# Substitutions in a minibinder against a YubB ferredoxin-like domain

The binder covers a target surface made mostly of loops, where acidic residues lie beside hydrophobic and aromatic ones, with smaller contributions from helices and a strand. The target is a YubB ferredoxin-like domain-containing protein from Ruficoccus, and the sequence here may represent only one domain of it.

Target sequence: MAEERDINNLITVSGGDDAQRAAAFAALEKLAQDNWNFVRTENGRVNFNTDWEPPFKELKALSKEHPGVEFNLLADAYTNRHWICKATIAEGKSNEEAISLVDDDFDAVFNEIYGCSYEQWEKQPCEPFVKLFAS

The starting design is a 66-residue minibinder that meets this surface with its second and third helices.

Starting sequence: PSLLERGIQALRRELAKIPVSDSFTTAATINIALEIMKKLLTPDEYAEFFERVREINQAIKAKRNQ

Modelled complex:
């Protein structure tokens, strides 16, 4: 496996009814624990690190087993690859969009992952808390 | 041309090499350019550069959606 481990993934589940979302979330958590170390879950979110790319292939496969449910991915690779990604994955398909500092939603996405703005992160990284939850 | 305008021209040349559909390479190229120019420009010049790059990014995204 590649040793570059700086893609921080935050995944939530939406759509469907409560039972469908719960089943999808449980399957997501098991998928993550089976494939990666240091999986964290909190407040309906699953967080883990991946090498090289977000888990698009794995989430597409999982989404085929959970129709009606949408997996929502935020992936931070800014430090090493200079992008942040938003994706929605459902029914075996993904809709992926990388965003940059000039995109209107950059700060909102960054705050969702880390709990602080990018500007705040640069001045005084929220690393002790936010990285524990995000990575 | 000013340093700001040279930066814009260089960014446009690099972006022209990238398929419109490739949002990952586009975002990385933009973010790298912003980091470089932040070190070279005054704060006022950088604010103008940032807005110029935002406009370029918006045009690329509009093209991608066609």
């Amino acid at each position: 496996m590649a040793e570059e481990r700086d893609i921080n993934n935050l995944i939530t589940v939406s759509g469907g009814d409560d039972a469908q979302r719960a089943a999808a979330f449980a399957a997501l958590e098991k998928l993550a624990q089976d494939n990666w170390n240091f999986v964290r879950t909190e407040n309906g979110r699953v967080n883990f690190n991946t090498d090289w790319e977000p888990p698009f292939k794995e989430l597409k496969a999982l989404s085929k087993e959970h129709p009606g449910v949408e997996f929502n991915l935020l992936a931070d690779a800014y430090t090493n690859r200079h992008w942040i990604c938003k994706a929605t994955i459902a029914e075996g398909k993904s809709n992926e969009e990388a965003i940059s500092l000039v995109d209107d939603d950059f700060d909102a996405v960054f705050n969702e992952i880390y709990g602080c703005s990018y500007e705040q992160w640069e001045k005084q990284p929220c690393e002790p808390f936010v990285k524990l939850f995000a990575s | 041309p000013s340093l700001l305008e040279r930066g814009i021209q260089a960014l446009r040349r690099e972006l022209a090499k990238i398929p419109v559909s490739d949002s990952f390479t586009t975002a990385a190229t933009i973010n790298i350019a912003l980091e470089i120019m932040k070190k070279l420009l005054t704060p006022d010049e950088y604010a103008e550069f940032f807005e110029r790059v935002r406009e370029i990014n918006q045009a690329i995204k509009a093209k991608r959606n066609q």

All structures and all gains or losses in binding are computed predictions, with no measurement to confirm them. Each variant is built on, and compared with, the best design so far, called the incumbent. Substitutions are always in the binder, and target residues are labelled as such.

## 1. Phe24Trp + Arg54Phe

Phe24Trp + Arg54Phe is predicted to be very harmful. In the starting design, Phe24 on helix 2 rests against target Trp83, Cys85, Glu96 and Ala98, while Arg54 on helix 3 touches target Val102 and forms a salt bridge with target Asp104. The variant cannot be placed reliably on the target. An oversized indole or the lost positive charge could be responsible, and the starting design remains the incumbent.

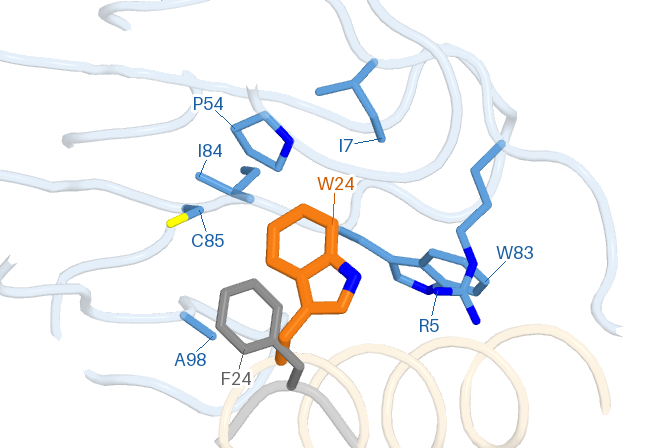
Phe24Trp is shown near target Trp83, Cys85 and Ala98, with the old side chain gray, the new one orange and target residues blue. The close-ups each come from a single predicted structure, whose polar contacts are dashed; the text follows the consensus of the predictions, so the two can differ.

## 2. Thr25Ser + Val53Phe

With Thr25Ser + Val53Phe, the modelled interface improves, and this variant becomes the incumbent. Position 25 on helix 2 makes no lasting target contact in either form. On helix 3, Val53 sits against target Val102, whereas phenylalanine only grazes it. Elsewhere, Ser23 gains contact with target Glu97, Ile30 shifts from target Ser100 to Val102, and Asn31 adds a hydrogen bond to target Ser100, although Ala28 and Leu34 lose some packing. The benefit may therefore be indirect, and neither substitution can be credited alone.

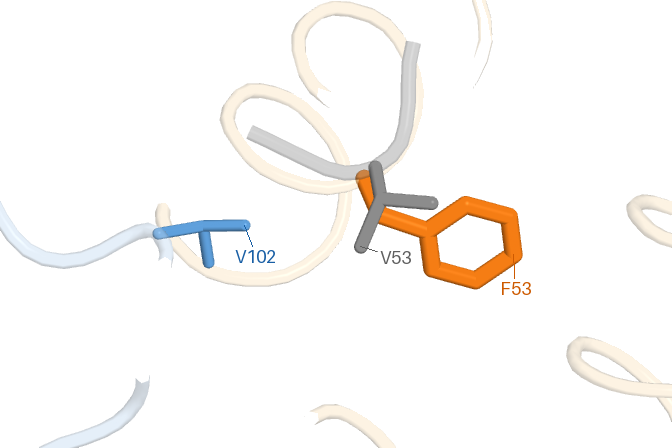
Val53Phe is shown beside target Val102.

## 3. Lys61Ala + Arg64Leu

The modelled interaction gets much weaker with Lys61Ala + Arg64Leu. Near the end of helix 3, the incumbent's Lys61 forms a salt bridge with target Asp103, and Arg64 brushes target Glu97. The variant has no dependable bound arrangement, plausibly because two positive charges are removed from beside an acidic loop.

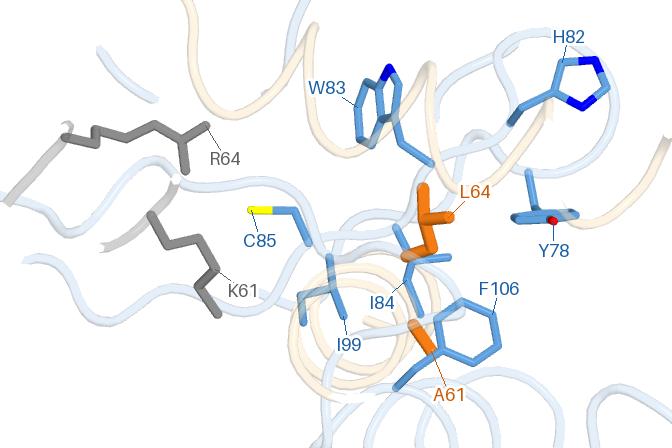
Lys61Ala + Arg64Leu is laid onto the earlier design's pose, with target residues including Tyr78, Trp83 and Ile99.

## 4. Ala28Glu + Ile32Gly

Ala28Glu + Ile32Gly makes the modelled interface deteriorate sharply. Ala28 on helix 2 only skims target Arg81 and His82, and the longer glutamate settles against that arginine. Glycine, however, gives up most of the contact that Ile32 makes with target His82, and both Asn31 and Glu35 lose packing against target Tyr78. Glycine may also loosen the helix that presents these residues.

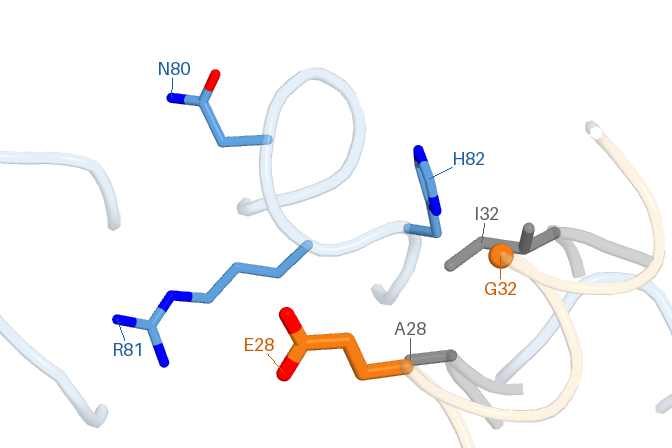
Ala28Glu + Ile32Gly is shown with target Asn80, Arg81 and His82.

## 5. Arg54Lys + Arg64Gln

For Arg54Lys + Arg64Gln, the modelled interaction gets far weaker. Lys54 keeps the arginine's contact with target Val102 and adds a salt bridge to target Asp104, while Gln64 loses the light touch on target Glu97. Lys61 also gains a salt bridge, but Ser23 loses its contacts with target Glu97 and Ala98, and Phe24 leaves target Glu96. The extra charge pairs apparently do not offset these losses on helix 2.

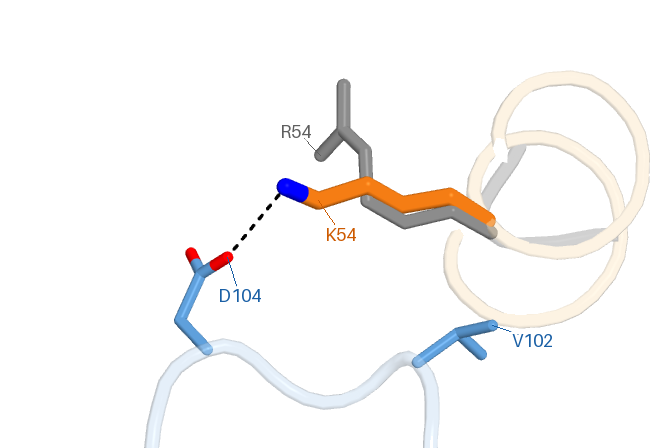
Arg54Lys is shown with target Val102 and Asp104.

## 6. Pro1Met + Asp44Glu

Pro1Met + Asp44Glu is predicted to be strongly harmful. Neither the N-terminal residue nor position 44 on helix 3 holds a contact with the target, before or after. Hydrogen bonds from Asn31 to target Ser100 and from Glu35 to target His82 disappear while other contacts form, but nothing at the substituted sites explains so large an effect.

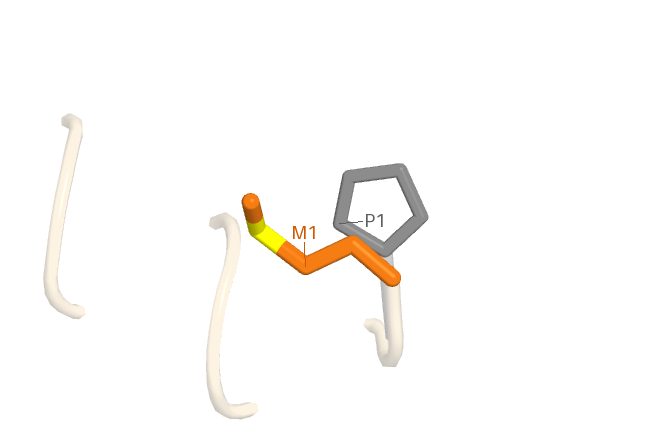
Pro1Met is shown with no target residue close enough to draw.

## 7. Ala27Phe + Ile30Leu

The modelled interface deteriorates greatly under Ala27Phe + Ile30Leu. On helix 2, Ala27 lies against target Ala98 and Ser100, and Ile30 against target Val102. Phenylalanine retains only the contact with target Ala98, and leucine makes no persistent contact. Ser23 also loses its hold, although Glu35 newly reaches target Tyr118. A bulky ring at position 27 may prop the helix away from the loop.

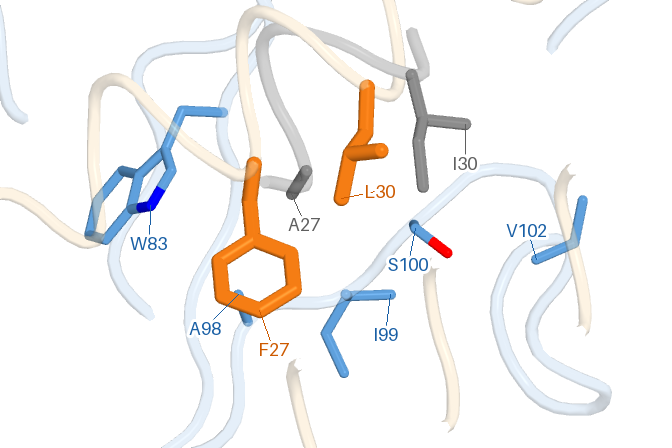
Ala27Phe + Ile30Leu is shown near target Ala98, Ser100 and Val102.

## 8. Asn31Gln + Glu35Arg

Asn31Gln + Glu35Arg leaves the modelled interaction much weaker. Asn31, midway along helix 2, hydrogen-bonds to target Ser100 and to the backbone of target His82 and Leu101. One turn away, Glu35 hydrogen-bonds to target Tyr78 and His82. No trustworthy complex emerges for the variant. Hydrogen bonds depend on distance and direction, so a longer amide and the exchange of an acceptor for a donor could each break this network.

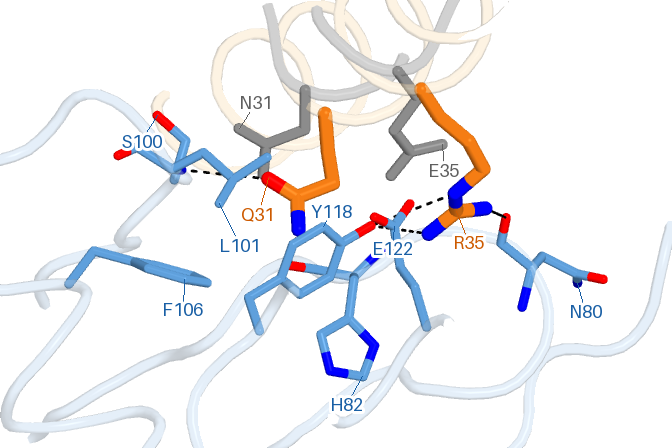
Asn31Gln + Glu35Arg is shown with target His82, Ser100, Leu101 and Tyr118.

## 9. Ser25Thr + Ala28Ser

With Ser25Thr + Ala28Ser, the modelled interface deteriorates markedly. Position 25 returns to its starting residue and still has no stable target contact. Ser28 presses more closely on target His82 than alanine does. Other packing appears too, but Phe24 loses target Phe56, and Asn31 loses its hydrogen bond to target Ser100 and its packing against target Leu101. These losses may matter more than the gains.

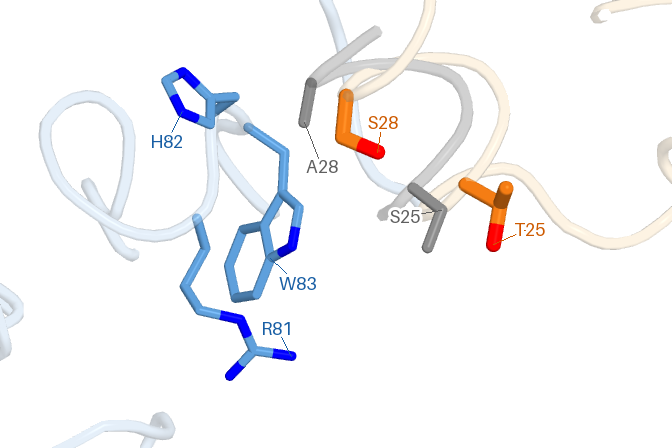
Ser25Thr + Ala28Ser is shown near target Arg81, His82 and Trp83.

## 10. Ile30Phe + Glu35Lys

Ile30Phe + Glu35Lys is predicted to be highly harmful. It replaces the isoleucine that meets target Val102 and the carboxylate that bonds to target Tyr78 and His82, and the binder's placement becomes uncertain. Like arginine, lysine cannot accept those hydrogen bonds, though crowding by the new phenylalanine is also possible.

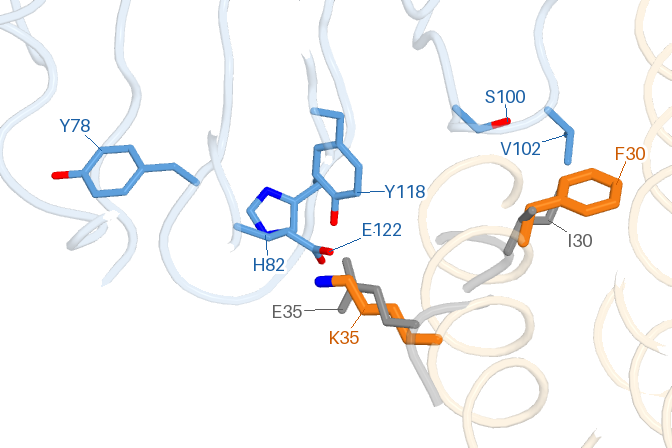
Ile30Phe + Glu35Lys is shown with target Tyr78, His82 and Val102.

## 11. Phe50Tyr + Asn57Tyr

After Phe50Tyr + Asn57Tyr, the modelled interaction gets substantially weaker. On helix 3, Phe50 covers target Leu101 and Val102, and tyrosine trades the leucine packing for a hydrogen bond to its backbone. Tyr57 keeps the asparagine's contact with target Val102 and hydrogen bond to target Asp103, and adds packing against target Ser100 and Asp103. The contacts offer no clear explanation, although burying a hydroxyl at a hydrophobic patch may be costly.

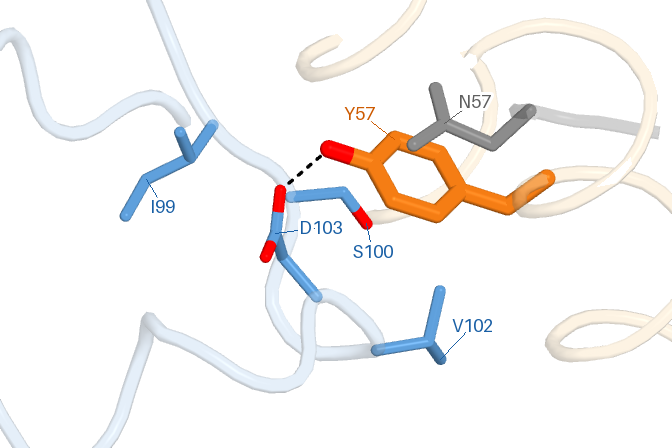
Asn57Tyr is shown beside target Ser100, Val102 and Asp103.

## 12. Ser23Ile + Ile32Leu

Ser23Ile + Ile32Leu causes the modelled interface to deteriorate severely. Early in helix 2, Ser23 touches target Glu97 and hydrogen-bonds to the backbone of target Ala98, while Ile32 leans on target His82. The variant finds no well-defined position on the target. Isoleucine may be too bulky and nonpolar for the serine's site, and leucine's different branching may contribute.

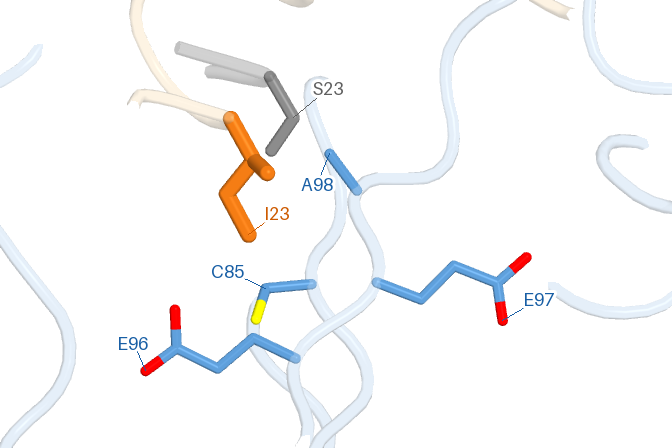
Ser23Ile is shown near target Glu96, Glu97 and Ala98.

## 13. Leu34Tyr + Arg64Glu

The modelled interaction is far weaker with Leu34Tyr + Arg64Glu. Leu34 on helix 2 contacts target Leu101, and tyrosine extends this to target Val102. Glu64 loses the arginine's marginal contact with target Glu97. Ser23 again detaches from target Glu97 and Ala98, and Phe24 from target Glu96. The larger ring may shift the helix, or the new negative charge may be unwelcome near the acidic loop.

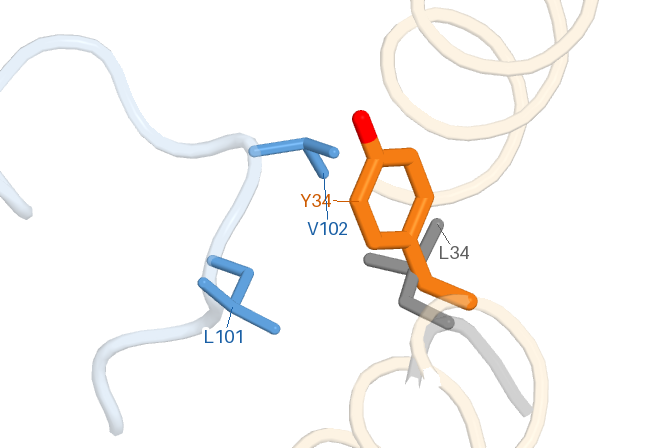
Leu34Tyr is shown with target Leu101 and Val102.

## 14. Ser23Gln + Lys39Ala

Ser23Gln + Lys39Ala is predicted to be very harmful. Lys39 on helix 2 has no regular partner on the target, whereas Ser23 bonds to the backbone of target Ala98. The variant's bound geometry is unresolved. Together with the isoleucine result, this suggests that position 23 needs a small side chain, although neither variant changes it alone.

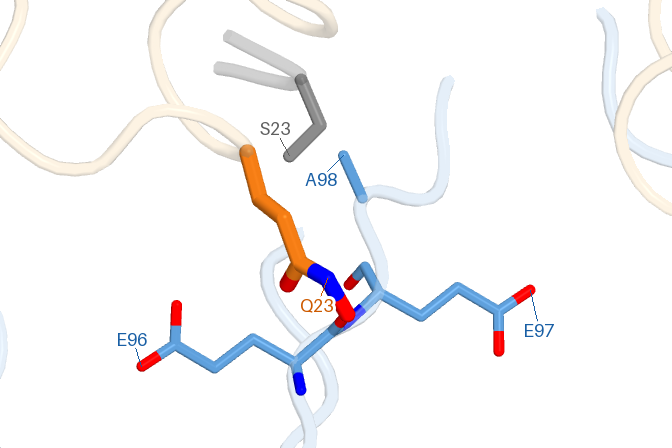
Ser23Gln is shown beside target Glu96, Glu97 and Ala98.

## 15. Leu34Gln + Lys38Glu

Under Leu34Gln + Lys38Glu, the modelled interface deteriorates steeply. Gln34 still meets target Leu101, but brings a polar amide to a hydrophobic contact. Further along helix 2, the salt bridge between Lys38 and target Glu122 gives way to two neighbouring negative charges, making repulsion a likely contributor. Asn31 also loses its hydrogen bond to target Ser100.

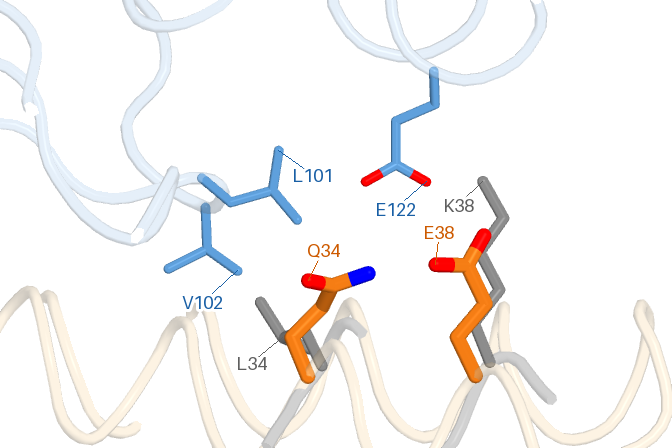
Leu34Gln + Lys38Glu is shown with target Leu101, Val102 and Glu122.

## 16. Phe53Ala + Glu55Ala

Phe53Ala + Glu55Ala is predicted to be helpful, and it replaces variant 2 as the incumbent. Alanine at position 53 only grazes target Val102, as phenylalanine does, and position 55 stays out of steady contact. The contacts do not explain the gain. Alanine's preference for helices, or one less negative charge near an acidic target, might contribute.

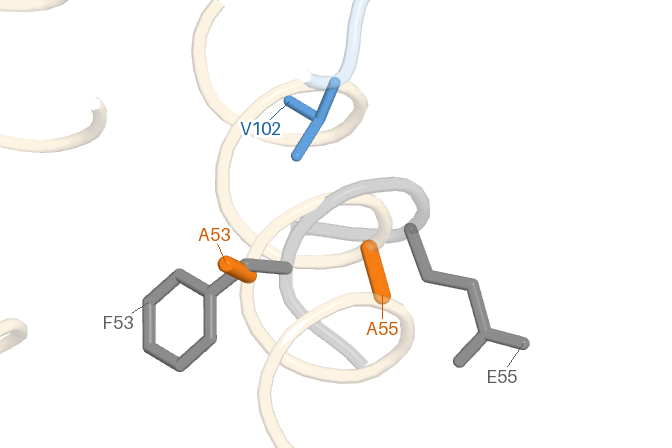
Phe53Ala + Glu55Ala is shown with target Val102.

## The resulting design and what the target favors

Variant 16 is the best overall, with a modelled interaction far stronger than that of the starting design and a confidently predicted interface. Relative to the start, it carries Thr25Ser + Val53Ala + Glu55Ala.

Final sequence: PSLLERGIQALRRELAKIPVSDSFSTAATINIALEIMKKLLTPDEYAEFFERARAINQAIKAKRNQ

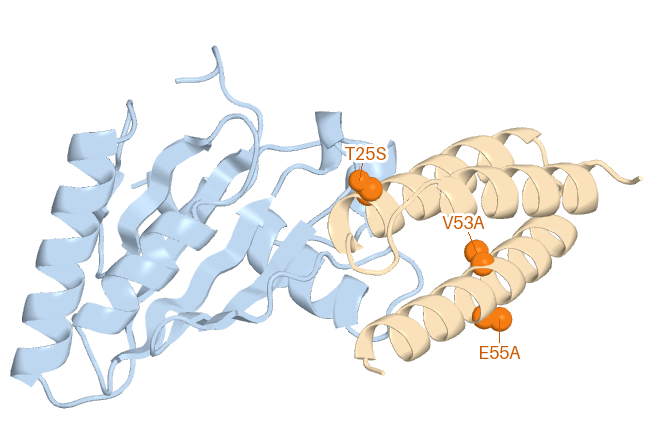
The final complex is shown with the target pale blue, the binder pale orange and the side chains that differ from the start as orange spheres.

On helix 2, the predictions favor a small polar Ser23 against the target backbone, an aromatic Phe24 among target Pro54, Phe56, Trp83 and Cys85, and a compact Ala27. Asn31 and Glu35 supply the central hydrogen bonds around target Tyr78, His82, Ser100 and Leu101. Aliphatic Ile30, Ile32 and Leu34 pack around them, and Lys38 pairs with target Glu122.

On helix 3, they favor hydrophobic Phe50 over target Leu101 and Val102, Asn57 bonding to target Asp103, and positive Arg54 and Lys61 opposite target Asp104 and Asp103, respectively. The predicted gains come from positions outside this core, which end up as serine or alanine.

Because every variant pairs two substitutions, preferences at single positions remain inferences. With that limit, the predictions favor avoiding larger side chains at positions 23, 24, 27 and 31, glycine at 32, charge reversal at 35 or 38, and loss of positive charge at 54, 61 or 64. They also favor preserving the existing hydrogen-bond network over adding new contacts at its expense.